The target was a DUF3221 domain-containing protein from the Bacillus cereus group: AFANSNKISANNIPVHTIQNQEQEPFTGYVISVENNYLVVAATSTKDEALAYQHDWWDLVSQNKILRVPISDGENYTLGEKLNVFAAAWTKSLPPIAVMPTIEKVFQ

The starting binder was a nanobody (VHH), numbered sequentially along its chain: QVQLQESGGGLVQAGGSLRLSCAASGTTSSITMTGWYRQAPGKERELVAGIMSGGGTFYADSVKSRFTISRDNAKNTVYLQMNSLKPEDTAVYYCAAALGSGSGSLYWGQGTQVTVSS

The site combined strands and loops. In the starting complex, the binder's CDR2 lay along target residues Asn11 to Val15, CDR1 met Pro69 to Ser71, and CDR3 reached Tyr76. Side chains from all three loops and the framework gathered around the target's Val98, Met99 and Thr101. All structures and outcomes described here were computed by prediction, and none was measured.

The first variant combined M33Q in CDR1 with A98S in CDR3. Binder Met33 had packed against target Val98 and Met99, and Ala98 against Met99. Against the starting design, the pair was predicted to win on binding, and it became the best design so far. Gln33 kept the packing and added hydrogen bonds to the target backbone at Ala97 and Met99, while Ser98 stayed on Met99 and bonded to the backbone of Pro100. This stretch offered polar main-chain groups beside its nonpolar side chains, and the new residues apparently used both, though their shares could not be separated.

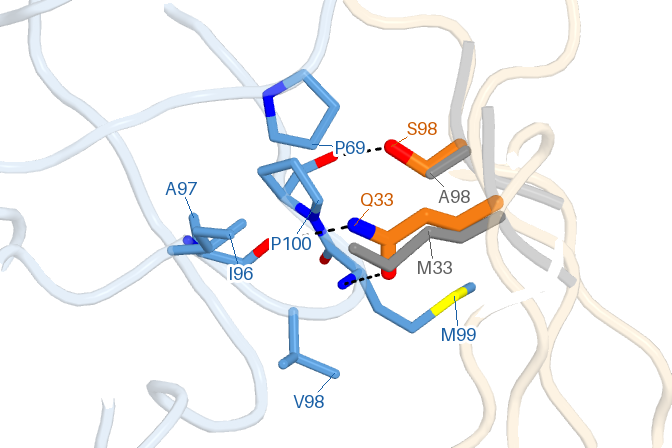
M33Q and A98S near target Ala97 to Pro100, with old side chains gray, new ones orange and target residues blue. Throughout, dashed lines are the polar contacts of just the one model drawn; the description keeps to bonds found in a majority of the models.

G56L and T57H altered CDR2, where Gly56 had grazed target Asn11 and Ile13 and Thr57 had formed backbone hydrogen bonds with both. The substitutions made for a far worse predicted binder. Leu56 packed on Ile13, but His57 lost the backbone pairing. The added bulk may have kept the two main chains apart.

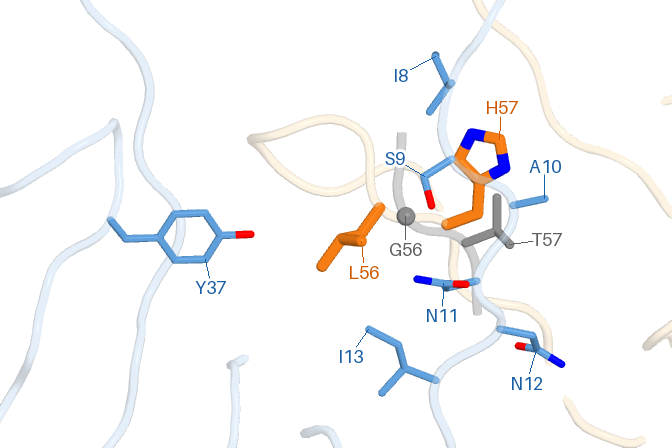
T57H and G56L beside target Ile8 to Ile13.

The next variant carried S30Q and T32S in CDR1 and S101N in CDR3. Thr32 had rested on target Pro69, Ile70 and Ser71, whereas Ser30 had only brushed Ser71, and Ser101 had brushed Glu74, Tyr76 and Ile102. Under these substitutions, modelled binding was worse. The backbone of Gln30 bonded to Ser71 and Asn101 remained peripheral, but Ser32 packed only on Ile70. Losing the threonine methyl group plausibly loosened the fit.

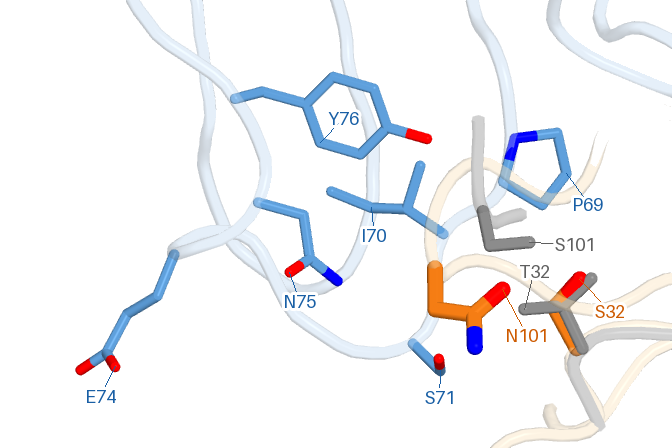
T32S and S101N with target Pro69 to Ser71 and Glu74 to Tyr76.

T34V and G100W replaced a CDR1 threonine lightly touching target Met99 and a CDR3 glycine whose backbone bonded to Tyr76. Following the change, predicted binding was greatly reduced. Val34 remained marginal, while Trp100 packed on Glu74 without the Tyr76 bond. The binder shifted, making new contacts but losing those of Thr32 with Pro69 and Ile70 and of Gln33 with Ala97. The loop may have had no room for an indole ring in its former position.

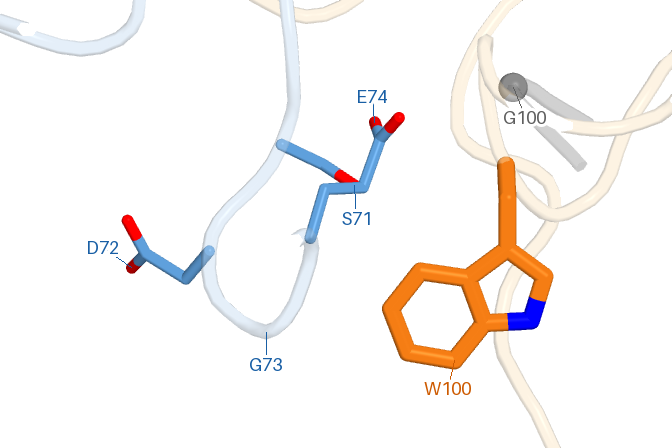
G100W near target Ser71 to Glu74, with the old binder laid onto the new pose.

S98P, S101T and L106P all fell in CDR3. Ser98 had bonded to the backbone of target Pro100 and packed on Met99, Leu106 had covered Met99 and Thr101, and Ser101 had made only glancing contacts. Computed binding strength was far lower than for the best design so far. In a shifted pose, Pro98 packed on Met99 and Pro100 and its backbone bonded to Ser71, but the Pro100 bond was gone, and binder Pro106 and Thr101 hardly reached the target. Proline restricts the backbone and donates no hydrogen bond, so the loop was probably reshaped.

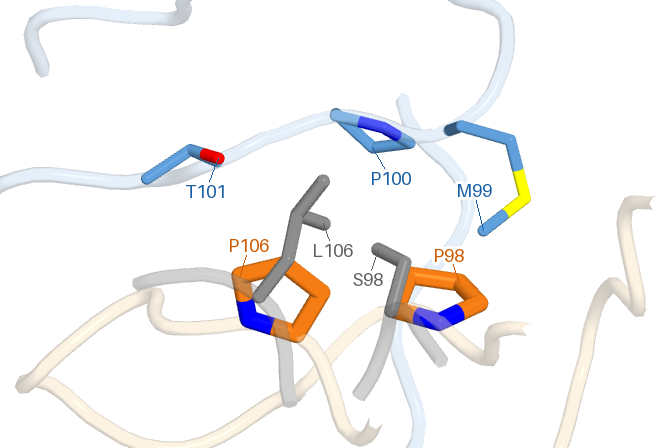
S98P and L106P against target Met99, Pro100 and Thr101.

A96W and S101G changed Ala96, at the base of CDR3 and just touching target Met99, and the loosely engaged Ser101. Against the best design so far, this variant was expected to lose heavily on binding. Trp96 packed on Val98 and Met99, and Gly101 paired its backbone with Pro69 and Ile102. However, the binder moved, Thr32 left Ser71, and Gln33 no longer packed on Val98 or Met99. The tryptophan may have competed with Gln33 for the same surface.

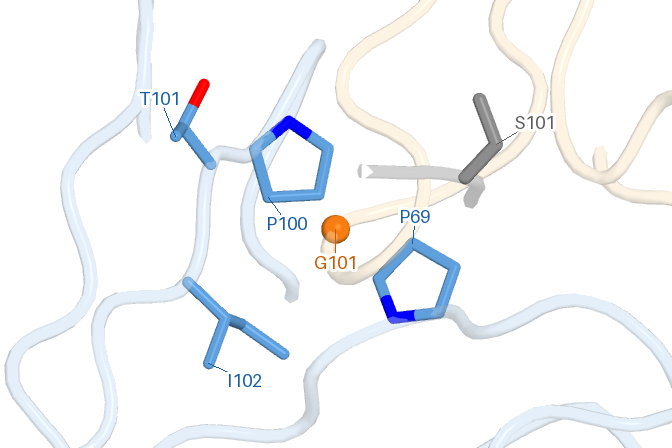
S101G beside target Pro69 and Pro100 to Ile102, with the old binder laid onto the new pose.

S30K came together with M52F in CDR2. Ser30 had skimmed target Ser71, and Met52 had lain loosely near Ile13, Tyr37, Thr90 and Ile96. The pair made for a better predicted binder and was carried forward. Phe52 packed against Ile8, Ile13 and Ile96, while the backbones of binder Lys30 and Leu99 bonded to Ser71. A rigid aromatic ring probably filled the isoleucine cluster better than a flexible methionine, although Lys30 may also have contributed.

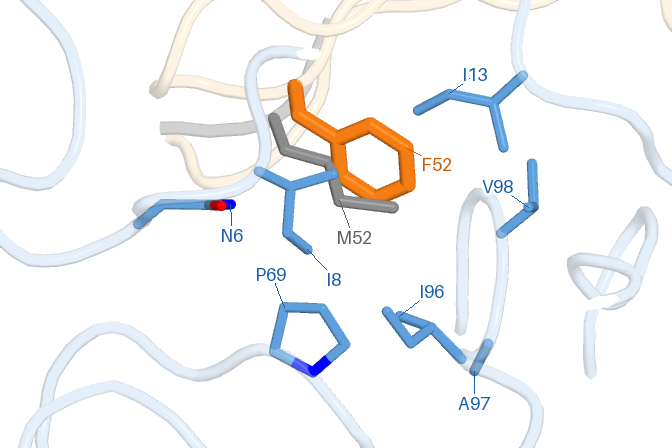
M52F among target Ile8, Ile13, Pro69 and Ile96.

G55Q and A96V followed. In CDR2, Gly55 had paired its backbone with target Ile8, while Ala96 had remained at the fringe of Met99. Under these substitutions, predicted binding was far worse. Val96 added no packing, and Gln55 lost the pairing. Binder Phe52 and Gly56 also let go of Ile8, and Thr57 exchanged its bond with Ala10 for bonds with Asn11. Glycine may have allowed a turn that held this target segment in register.

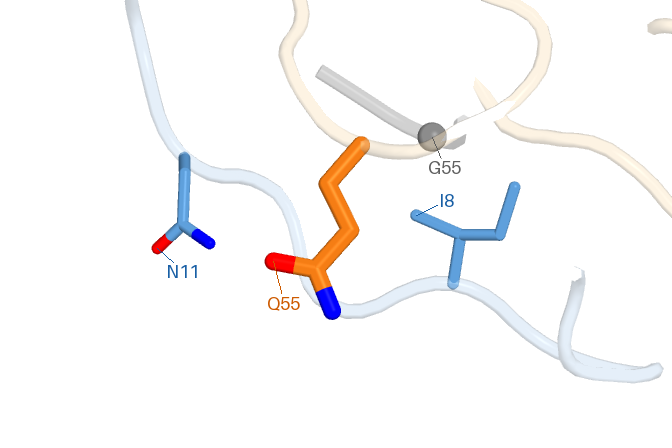
G55Q with target Ile8 and Asn11.

S29A and F52W replaced a CDR1 serine, whose backbone had bonded to target Ala1 and Ala3, and the phenylalanine in the isoleucine cluster. Following the change, modelled binding was sharply reduced. Ala29 had no lasting contact. Trp52 kept Ile8 and Ile13 but traded Ile96 for Thr90 and Val98, and Thr32 came away from Pro69 and Ser71. The larger ring may have been a poor fit, though the release of the target's N-terminus could also have mattered.

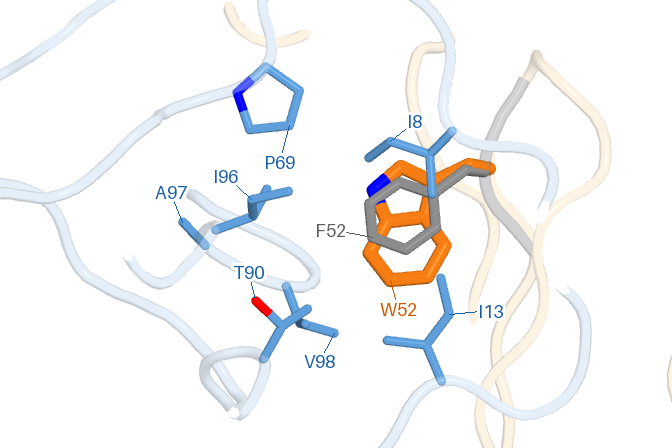
F52W among target Ile8, Ile13, Thr90, Ile96 and Val98.

S101Y, S103T and S105Y enlarged three CDR3 serines. Ser101 had grazed target Ser71, Asn75 and Tyr76, Ser105 had grazed target Thr101, and Ser103 had lacked a steady partner. Predicted binding strength was higher than for the best design so far, which this variant replaced. Tyr101 packed among Leu38, Ile70, Glu74, Tyr76, Glu80, Leu82 and Lys104, hydrogen-bonded to Glu80 and Lys104, and paired its backbone with Pro69. Thr103 and Tyr105 stayed peripheral, while Thr32 lost Ile70 and Leu99 lost its bonds to Ser71. Although untested alone, Tyr101 was the likeliest contributor, offering a ring to the pocket's nonpolar walls and a hydroxyl to its charged groups.

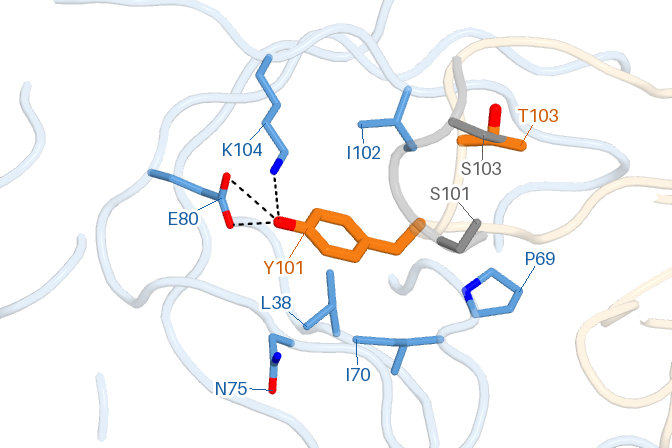
S101Y and S103T near target Leu38, Ile70, Glu80 and Lys104, with the old binder laid onto the new pose.

K30S, F52M and Y101S restored three starting residues. Lys30 had by then only brushed target Ser71 and Glu74, while Phe52 and Tyr101 had occupied their pockets. Against the best design so far, the variant was predicted to lose on binding by a wide margin. All three replacements made only faint contact, the pose shifted, and CDR2 lost backbone bonds to Ile8 and Ala10. Vacating both pockets was the probable cause.

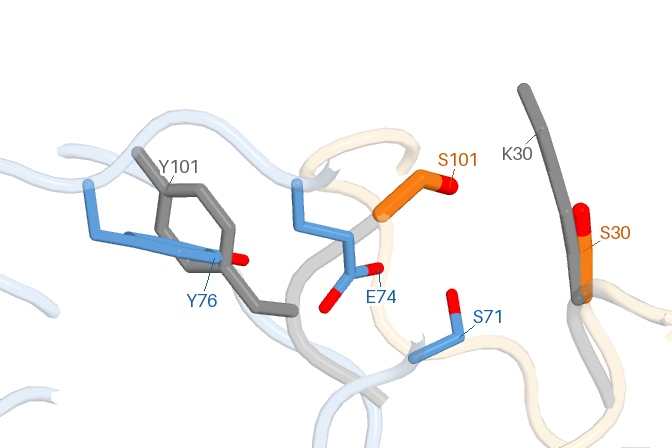
Y101S and K30S with target Ser71, Glu74 and Tyr76, the old binder laid onto the new pose.

F52S and Y105F changed the ring that had packed on target Ile8, Ile13 and Ile96 and a tyrosine at the edge of target Thr101. They made for a much worse predicted binder. The complex could not be modelled reliably, so the new contacts were unknown. On chemical grounds, a small polar serine seemed ill suited to the isoleucines.

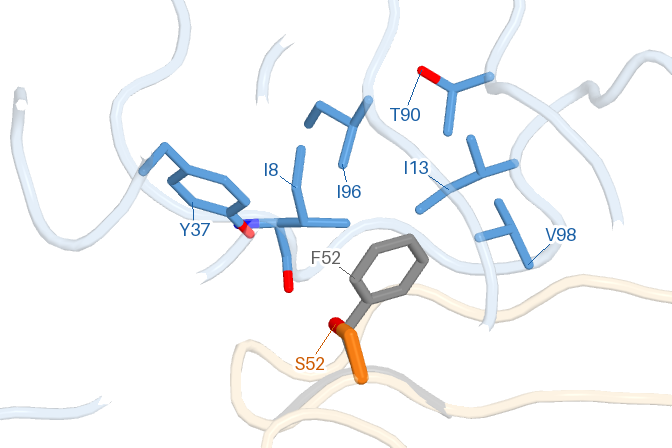
F52S near target Ile8, Ile13 and Ile96, with the variant laid onto the earlier design's pose.

Q33N shortened the side chain that had bonded to the backbone of target Ala97 and Met99, and Y101L replaced the tyrosine bonded to Glu80 and Lys104. Under this pair, computed binding was far worse. No dependable arrangement emerged. Asparagine may have been too short to reach the backbone, and leucine had no hydroxyl to offer, but neither could be singled out.

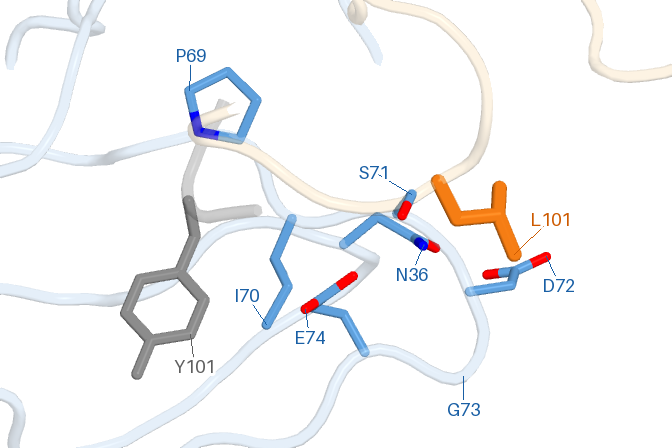
Y101L near target Pro69 to Glu74, with the variant laid onto the earlier design's pose.

F52M and Y101S were then combined with Lys30 retained, again exchanging the rings in the target's isoleucine cluster and Glu80 pocket. Following these substitutions, predicted binding was strongly reduced. Met52 packed only on Ile13, and Ser101 scarcely touched the target. Thr32 regained Ile70, but CDR2 lost backbone bonds to Ile8, Ala10 and Asn12. A large loss therefore did not require K30S, and Phe52 may have helped to hold the backbone pairing in place.

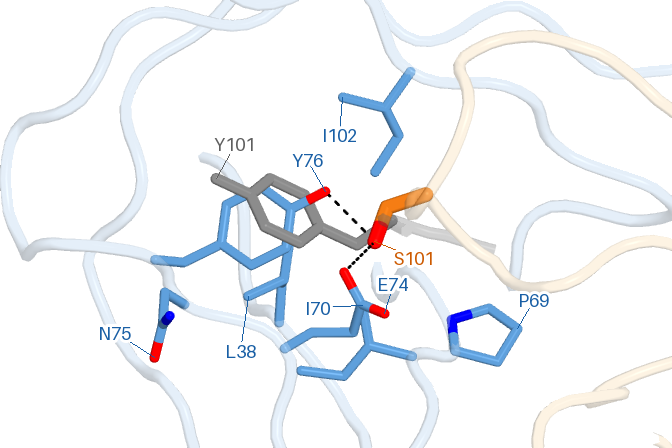
Y101S with target Leu38, Ile70, Glu74, Tyr76 and Ile102.

Another variant joined Y101S to T34L, replacing the pocket-bound tyrosine and a threonine that had just reached target Met99. Predicted binding strength was about level with the best design so far, which was retained. Ser101 again left the pocket unfilled, but binder Leu34 and Thr28 packed on target Phe2, Thr32 recovered Ile70, and the Gly100 backbone bonded to Tyr76. These gains may have offset the missing ring. With Phe52 present, Tyr101 was evidently dispensable in at least this setting.

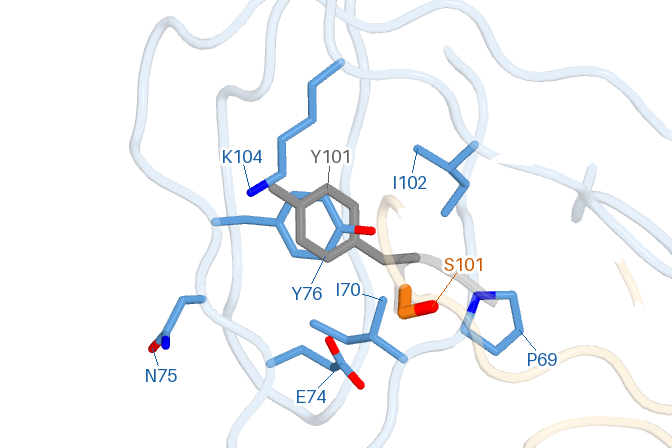
Y101S beside target Ile70, Glu74, Tyr76 and Lys104.

G56A and Y101G added a methyl group to the glycine paired with the backbone of target Ile8 and stripped the side chain from the Glu80 pocket. Against the best design so far, they were expected to lose on binding. Gly101 bonded to the backbone of Pro69 and Ile102, and Ala56 packed on Ile13 in place of pairing with Ile8. The binder shifted, with Phe52 moving from Ile8 to Thr90, Thr57 from Ala10 to Asn11, and Thr32 off Pro69. Both the empty pocket and the altered CDR2 register probably counted against it.

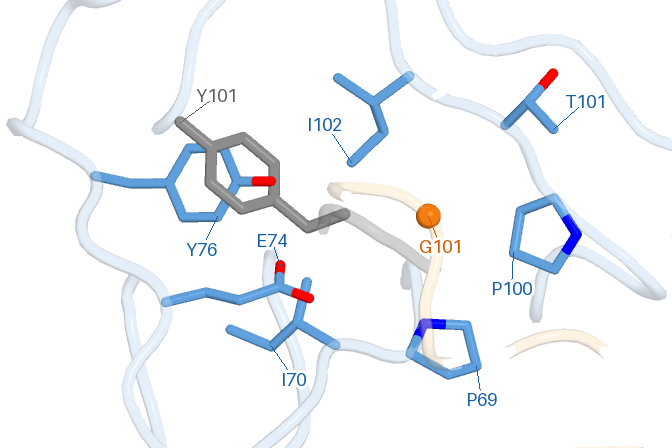
Y101G with target Pro69, Ile70, Tyr76 and Ile102.

S98L and L106F enlarged two CDR3 residues on target Met99, of which Ser98 had also bonded to Pro100 and Leu106 had packed on Thr101. The pair made for a far worse predicted binder. Its placement was too uncertain to reveal contacts. Crowding around Met99 and loss of the serine hydroxyl were both possible causes.

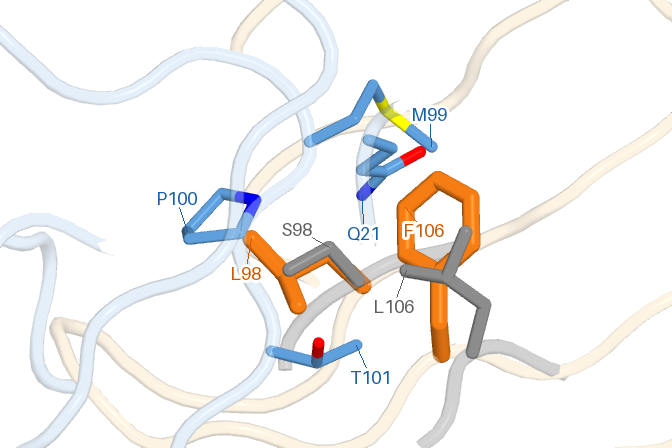
L106F and S98L near target Met99 to Thr101, with the variant laid onto the earlier design's pose.

K30H and T32G changed CDR1, where Lys30 had skimmed target Ser71 and Glu74 and Thr32 had packed on Pro69 and Ser71. Under these substitutions, predicted binding was much worse. The model found no convincing pose. Glycine would have removed the packing and made the loop more flexible, in keeping with the earlier T32S variant, but a role for His30 could not be excluded.

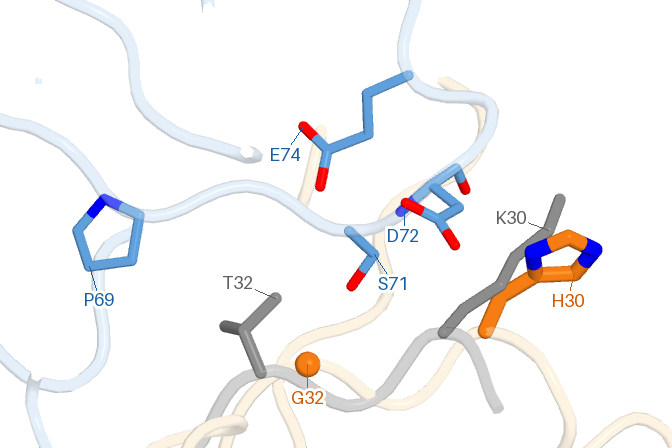
T32G and K30H with target Pro69, Ser71, Asp72 and Glu74.

The best design overall carried S30K, M33Q, M52F, A98S, S101Y, S103T and S105Y. It had a confidently modelled interface and was predicted to bind far better than the starting nanobody.

Its sequence was: QVQLQESGGGLVQAGGSLRLSCAASGTTSKITQTGWYRQAPGKERELVAGIFSGGGTFYADSVKSRFTISRDNAKNTVYLQMNSLKPEDTAVYYCAASLGYGTGYLYWGQGTQVTVSS

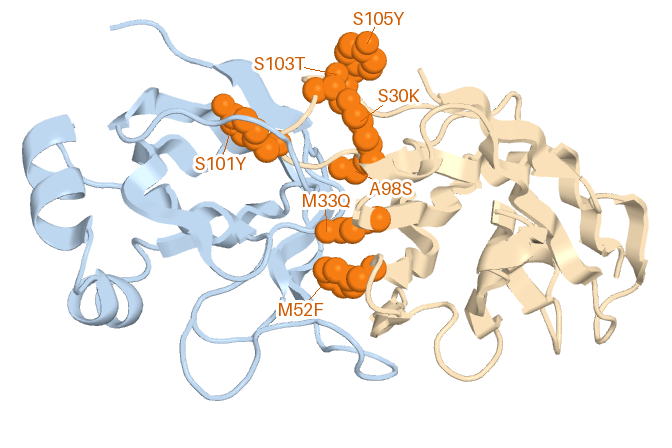
The whole final complex, with the target pale blue, the binder pale orange and side chains that differ from the start as orange spheres.

Taken together, the predictions favored an aromatic side chain in each of two target pockets. Binder Phe52 suited the cluster of Ile8, Ile13 and Ile96, where variants with methionine, serine or tryptophan fared worse. Binder Tyr101 suited the mixed pocket of Leu38, Ile70, Leu82, Glu80 and Lys104, although a variant with serine there and Leu34 on target Phe2 did about as well. Along target Ala97 to Thr101, the preference was for binder Gln33 and Ser98, which combined packing with bonds to the main chain, and for Leu106 beside them. Binder Thr32 on Pro69 and Ser71, and Gly55, Gly56 and Thr57 along Ile8 to Ile13, were best preserved. Binder Tyr37, Leu47, Phe58 and Tyr59 supplied further packing but were never varied.

The predictions disfavored added bulk at binder positions 55 to 57, 96 and 100, proline or larger nonpolar residues at 98 and 106, and shorter side chains at 32 and 33. Because substitutions always came in groups, these assignments remained inferences. Across the variants, new nonpolar contact was seldom favored when it came at the cost of the existing hydrogen bonds to the target's backbone.